The target is the molybdopterin synthase sulfur carrier subunit from Haemophilus influenzae.

Target sequence: MLNVLFFAQTRELIGVDAIQLEDDFATAEAVREHLAQKGDKWALALEKGKLLVAINQTLMPLESAVKNGDEIAFFPPVTGG

Starting nanobody, numbered sequentially like the target: QVQLQESGGGLVQAGGSLRLSCTTSGRTDSIGEVSWFRQAPGEEREFVGAIIVDRGIRYYADSVKGRFTISRDNAKNTFYLQMNSLKTEDTAVYYCAAMEGWDVTDDPRYWDYWGQGTQVTVSS

A model of the two together, with the target as the first chain:
């Protein structure tokens, strides 16, 4: 089970703060791809190249491995202020 | 409108540890990100690491990864730099800096508020 968080503009576009995923995923990129397929707002909010990921509160590359029990946060690289 | 003050610097032997504090005051609710930089004599300021206040997301320069950790006091007024396994190359004046919102960057020009610095000296 992964805890996936969204904050700042990413949360605002998606309309939720957090979800739990029970499926196995190898990387944070796999999680991003899966969620981006849920609909147009998800695809927009999670667009590759405009998004950062933190795994257990540490900024990591999207290709980083994830494991059961990880907290994964998606957020933009800059706020509007 | 935001003031920062570093403390906790001093002399420490190589291999030792030291914790620096960055105490914030003024309009502290506007702070979205806090960072640490350092400057050795004759060098430019070098990024050490940062914490995005929302969710406590941390990132570090490669030179300190695994040795330094940034954290925050739950009371929201103080940020810490825990420095472990110190090396003589870590000798510098350490500064904390802040910005409203966040920008994931190592460039000192993006940081609006700066402390006055605290000296860390690592002896062999």
């Amino acid at each position: 089970m992964l805890n996936v968080l969204f904050f700042a503009q990413t949360r605002e576009l998606i309309g939720v703060d957090a979800i739990q995923l029970e499926d196995d995923f190898a990387t944070a990129e796999a999680v991003r791809e899966h969620l981006a397929q849920k609909g147009d707002k998800w695809a927009l909010a999670l667009e590759k190249g405009k998004l950062l990921v933190a795994i257990n509160q540490t900024l990591m590359p999207l290709e980083s491995a994830v494991k059961n029990g990880d907290e994964i946060a998606f957020f933009p690289p800059v706020t509007g202020g | 409108q935001v003031q920062l003050q570093e403390s906790g610097g001093g002399l420490v032997q190589a291999g030792g540890s030291l914790r620096l504090s960055c105490t914030t005051s003024g309009r502290t609710d506007s702070i979205g990100e806090v960072s640490w930089f350092r400057q050795a004599p004759g060098e430019e300021r070098e990024f050490v690491g940062a914490i995005i206040v929302d969710r406590g997301i941390r990132y570090y320069a490669d030179s300190v990864k695994g040795r330094f950790t940034i954290s925050r006091d739950n009371a929201k007024n103080t940020f810490y730099l825990q420095m472990n396994s110190l090396k003589t190359e870590d000798t510098a004046v350490y500064y904390c800096a802040a910005m409203e919102g966040w920008d994931v960057t190592d460039d000192p020009r993006y940081w609006d508020y700066w402390g006055q610095g605290t000296q860390v000296t690592v002896s062999s």

All structures and binding outcomes here are computed predictions, not measurements.

## Round 1

Problem: Can you tell whether the binder substitutions R55L in CDR2 and W102Y in CDR3 improve or worsen predicted binding?

Solution: They improve it. R55 sits near the target's like-charged R11; leucine removes that charge, keeps contact with target F7 and adds F75. Y102 gives up target F7 and A8 but still lies against F75, V78 and T79. Relief of repulsion may help, though neither substitution is tested alone. This variant becomes the reference, the design on which new substitutions are made and judged.

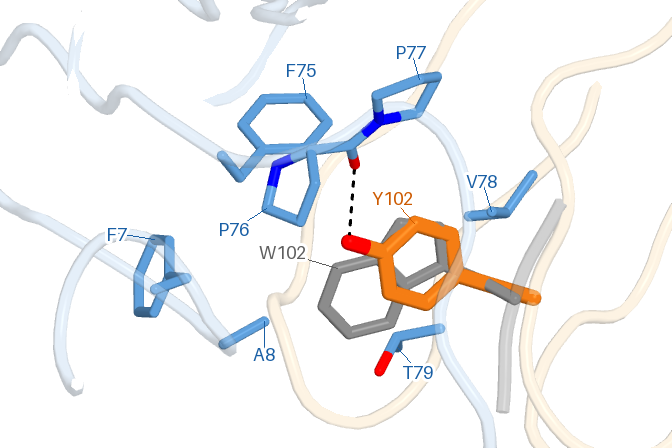
W102Y near target F7, A8 and F75 to T79, with the old side chain gray, the new one orange and target residues blue. Only one of the repeated predictions is pictured each time, with dashes for its possible hydrogen bonds; the text goes by what most predictions agree on, which may be fewer bonds.

## Round 2

Problem: Does L55W bring about stronger predicted binding than the reference's?

Solution: No, the two are about level. Tryptophan keeps target F7, trades F75 for A8 and makes a backbone hydrogen bond to Q57. This patch seems to accept either hydrophobic side chain, and L55 stays.

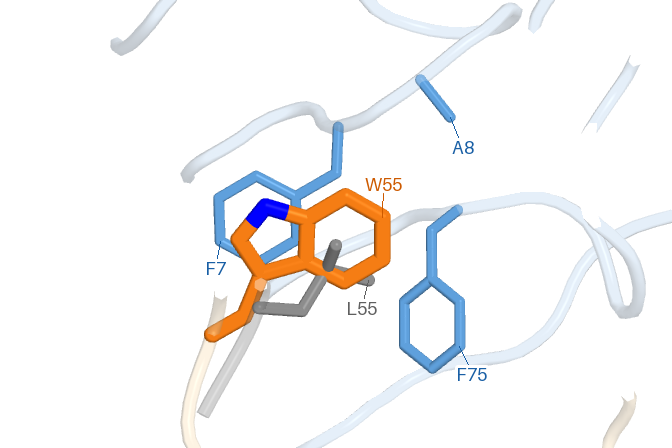
L55W with target F7, A8 and F75.

## Round 3

Problem: Gain, loss or no change from Y102L?

Solution: A large predicted loss. Leucine still touches target V78 but no longer rests against F75, P77 or T79, and the hydrogen bond to the P76 backbone disappears. It probably cannot span this surface as the aromatic ring does.

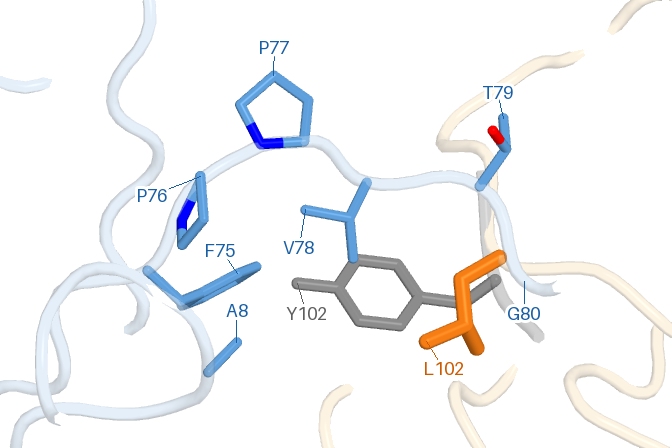
Y102L with target A8 and F75 to G80.

## Round 4

Problem: Can a variant with L55D, Y102W and the neighboring CDR3 substitution D103L out-bind the reference?

Solution: No, it is predicted to fall far short. The binder cannot be placed reliably, so its contacts are unknown. Aspartate would put a charge where L55 meets the target's nonpolar F7 and F75, a plausible cost, but the three effects cannot be separated.

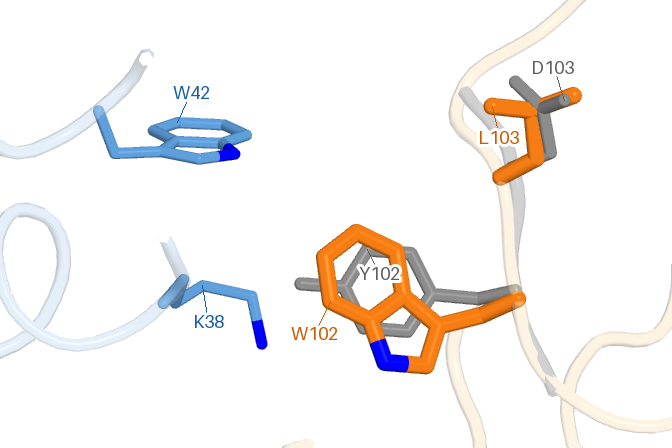
Y102W and D103L with target K38 and W42, the earlier binder overlaid on the variant.

## Round 5

Problem: Can you tell whether Y102H improves or worsens modelled binding?

Solution: It worsens it greatly. Histidine hydrogen-bonds to target T79 but loses tyrosine's packing, and binder V104 loses its backbone bond to target P77. A smaller, more polar ring apparently suits this largely nonpolar surface poorly.

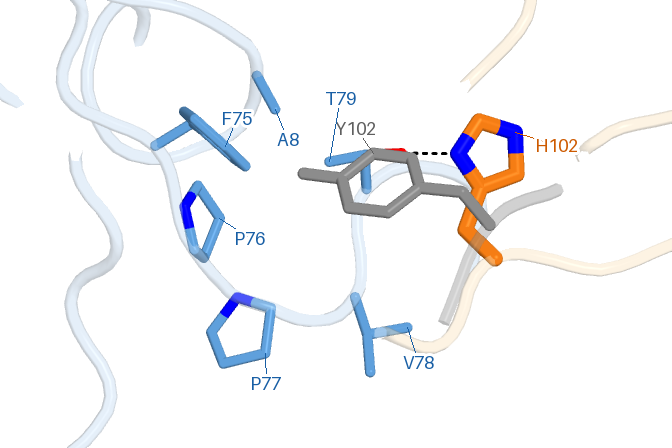
Y102H with target A8 and F75 to T79.

## Round 6

Problem: Do I57W and R58F in CDR2 bring about stronger binding than the reference's?

Solution: No, predicted binding weakens sharply, and no trustworthy arrangement emerges. In the reference, I57 nestles against target F7, A54 and F75, while R58 pairs its backbone with target Q57 and L59. Tryptophan may be too bulky there, although R58F could contribute.

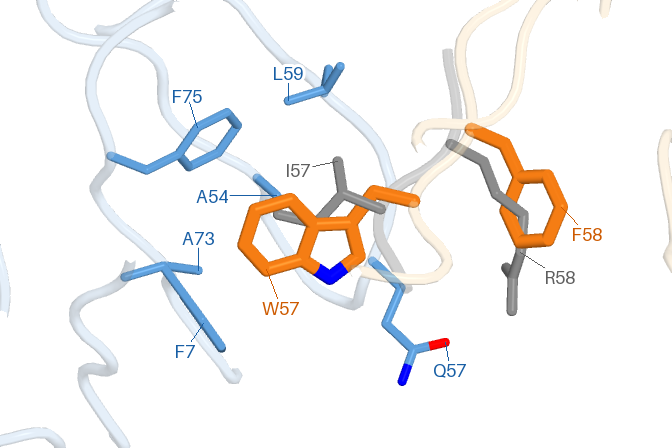
I57W and R58F with target F7, A54, Q57, L59, A73 and F75.

## Round 7

Problem: Gain, loss or no change from R58T with Y102W?

Solution: A predicted loss. T58 preserves the backbone pairing. W102 touches target A8 and P76 in place of P77, while binder I57 shifts from target F7 to Q57. The interface remains extensive, so the contacts do not clearly explain the decline.

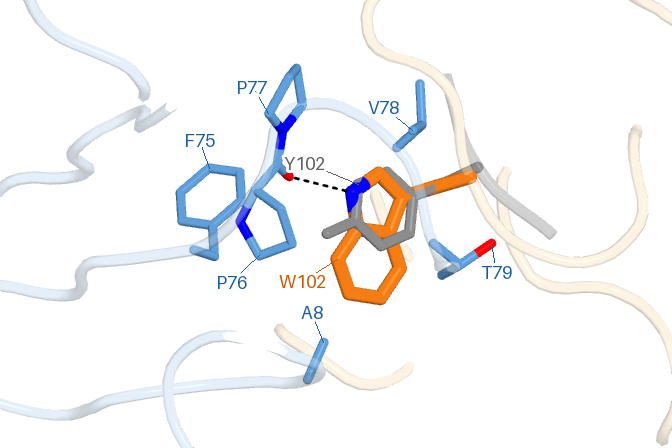
Y102W with target A8 and F75 to T79.

## Round 8

Problem: Can a variant with I52M, L55V and G56S, all in CDR2, out-bind the reference?

Solution: No, it falls far short in the prediction. M52 settles against target F75, but the shorter V55 loses that ring, and S56, like glycine, only grazes target Q57. Lost reach at 55 or altered loop flexibility might be responsible; neither is isolated.

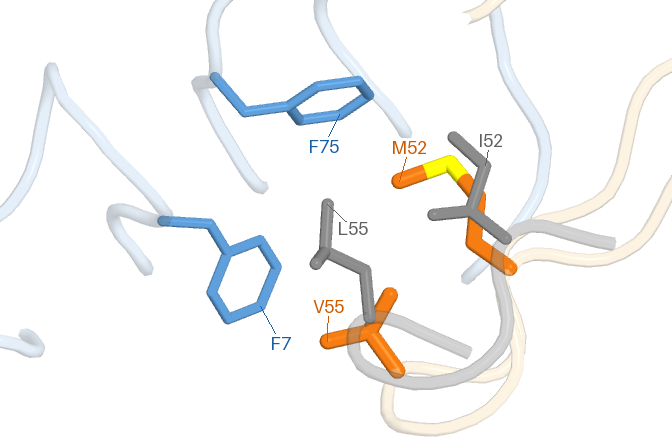
L55V and I52M with target F7 and F75.

## Round 9

Problem: Can you tell whether I57Y with Y102I improves or worsens predicted binding?

Solution: It worsens it severely, leaving the binder's placement uncertain. A ring at 57 may crowd the site around target A54, while isoleucine at 102 probably shares leucine's limitations from round 3.

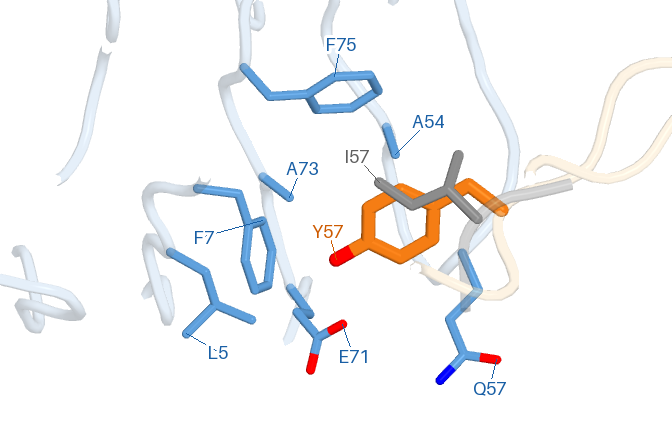
I57Y with target residues including F7, A54, Q57 and F75.

## Round 10

Problem: Does V104I in CDR3 bring about stronger binding than the reference's?

Solution: No, modelled binding weakens. Isoleucine still contacts target L52 but loses the backbone hydrogen bond to P77, and binder Y102 loses its backbone pairing with target T79. The extra carbon may nudge CDR3 out of its fit against the target's tail.

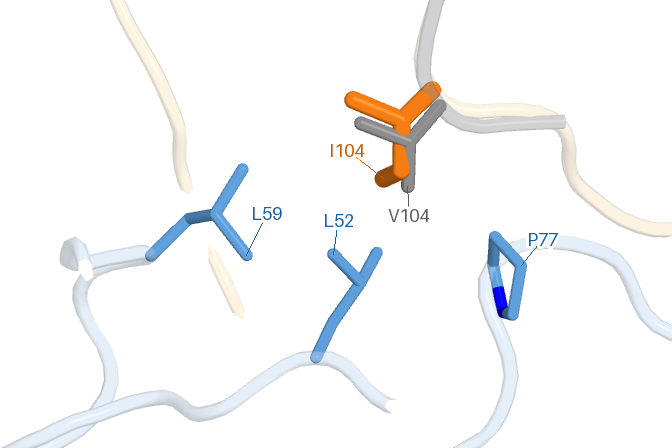
V104I with target L52, L59 and P77.

## Round 11

Problem: Gain, loss or no change from D54E in CDR2 with M99K and W111Y in CDR3?

Solution: A computed loss. None of these positions touches the target consistently, before or after. Yet binder Y102 loses hydrogen bonds to target P76 and T79, and CDR2 contacts rearrange, suggesting an indirect effect through loop shape.

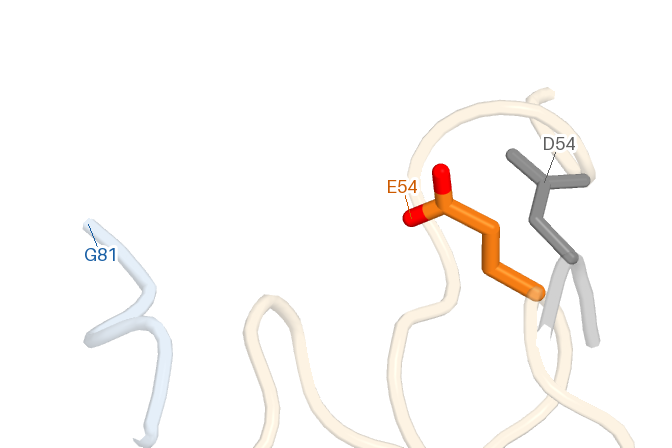
D54E with target G81.

## Round 12

Problem: Can a variant with G56L, R58H and D103M out-bind the reference?

Solution: No, the prediction is roughly a tie. L56 only brushes target Q57, H58 keeps the backbone pairing and adds a hydrogen bond to target Q57, and M103 contacts target V78 as aspartate does. These positions appear tolerant. The reference remains the round 1 design.

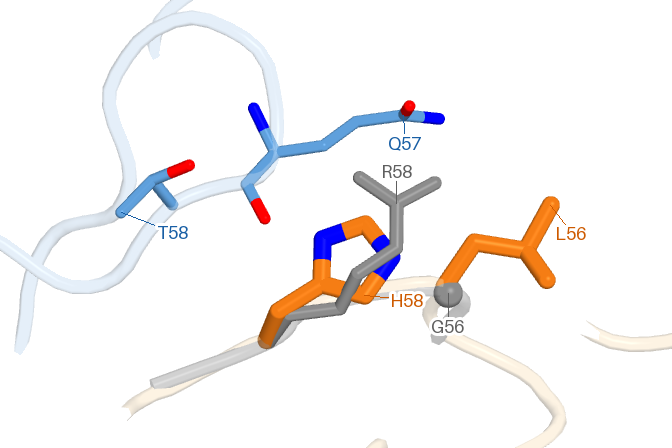
R58H and G56L with target Q57 and T58.

## Round 13

Problem: Can you tell whether G56R improves or worsens predicted binding?

Solution: It improves it. Arginine, like glycine, makes only glancing contact with target Q57, so the contacts do not explain the gain. G56R joins the reference.

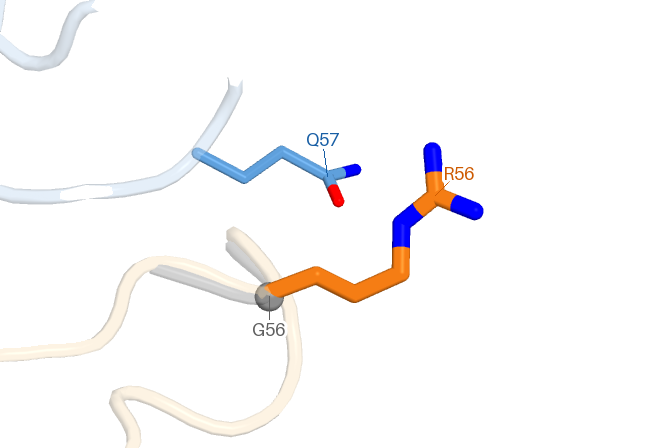
G56R with target Q57.

## Round 14

Problem: Do R56S and Y59F in CDR2, with Y102S, bring about stronger binding than the reference's?

Solution: No, predicted binding is far weaker. F59 retains tyrosine's contact with target L59, and S56 stays peripheral. S102 keeps a backbone bond to target T79 but none of the ring's packing. That echoes rounds 3 and 5, although removing R56 may also cost something.

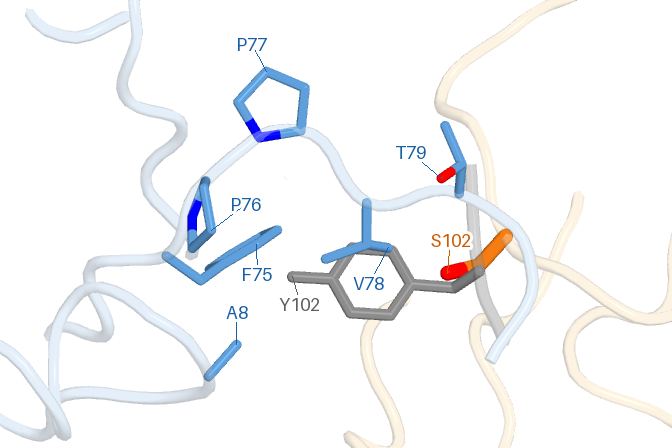
Y102S with target A8 and F75 to T79.

## Round 15

Problem: Gain, loss or no change from R58V with R109G in CDR3?

Solution: Essentially no predicted change. V58 adds contact with target T58 and keeps the bonds to Q57 and L59, which use only backbone atoms. Binder position 109 has no lasting target contact either way. The reference is unchanged.

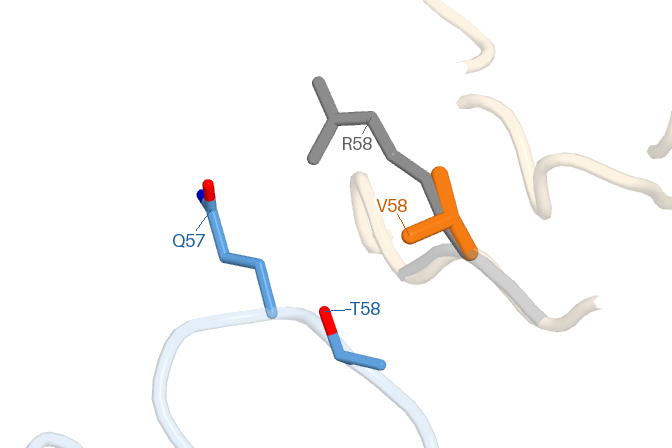
R58V with target Q57 and T58.

## Round 16

Problem: Can a variant with R56G, R58V and D103P out-bind the reference?

Solution: Yes, it is predicted to, and it becomes the reference. V58 again meets target T58, G56 stays peripheral, and P103 only skims target P77 and V78. Binder I52 gains target F75, while I57 trades target F7 for Q57 and L59. Proline may stiffen CDR3 helpfully, but it is not tested alone. Y102 loses its hydrogen bonds to target P76 and T79, so their loss need not be harmful.

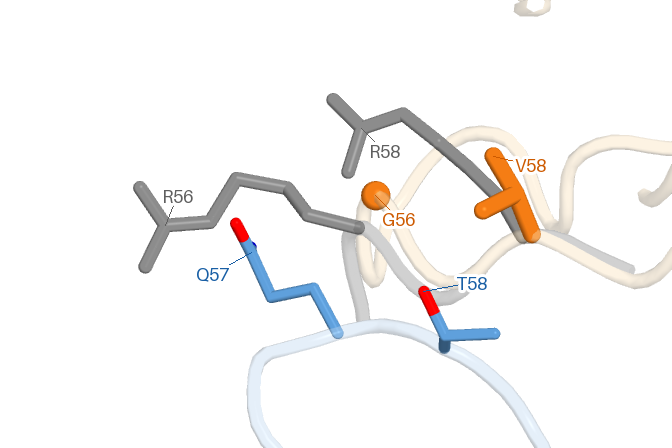
R58V and R56G with target Q57 and T58.

## Round 17

Problem: Can you tell whether E100D with W111Y, both in CDR3, improves or worsens modelled binding?

Solution: Neither; it looks neutral. E100 grazes target G80 and G81, the shorter D100 only G80, and binder position 111 still makes no consistent contact. V58 loses target T58 without evident cost. The reference stands.

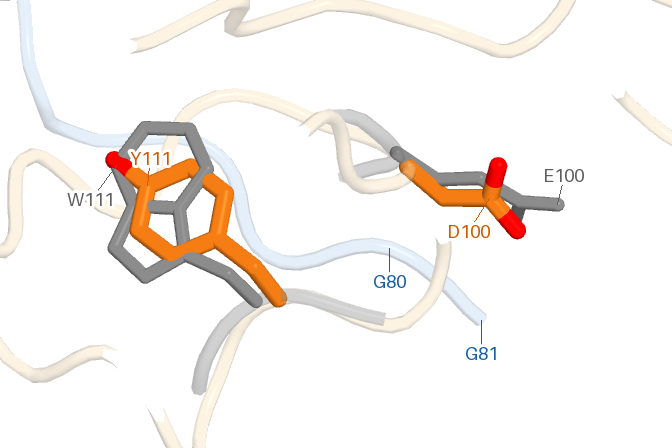
E100D and W111Y with target G80 and G81.

## What the predictions favor

The best design comes from round 16. It differs from the start by R55L, R58V, W102Y and D103P, and is predicted to bind far better, with a confidently modelled interface.

Final sequence: QVQLQESGGGLVQAGGSLRLSCTTSGRTDSIGEVSWFRQAPGEEREFVGAIIVDLGIVYYADSVKGRFTISRDNAKNTFYLQMNSLKTEDTAVYYCAAMEGYPVTDDPRYWDYWGQGTQVTVSS

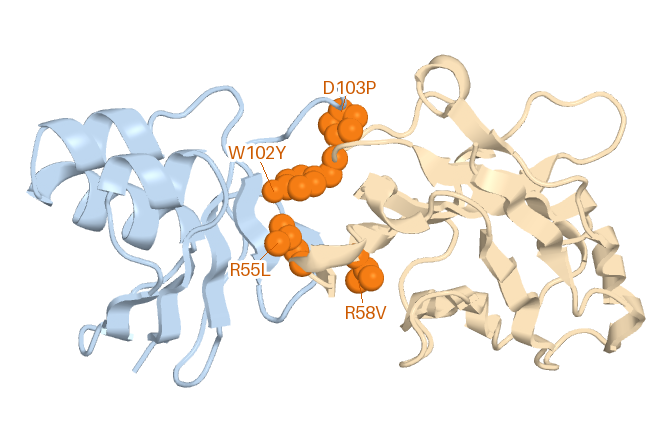
The final complex, with the target pale blue, the binder pale orange and side chains that differ from the start as orange spheres.

The predictions favor hydrophobic cover for target F7, A54, L59 and F75, supplied by binder I52, L55, I57 and Y59. Position 55 accepts leucine or tryptophan. Position 58 pairs with the target through its backbone and appears to tolerate several side chains. Arginine at 56 helps on its own, though the best design has glycine.

In CDR3, they favor tyrosine at 102 against target F75 and V78, and valine at 104 against target L52, with proline accommodated between them. They disfavor smaller side chains at 102 and isoleucine at 104. Aromatic residues at 57 and aspartate or valine at 55 also look best avoided, although that evidence comes only from combined substitutions.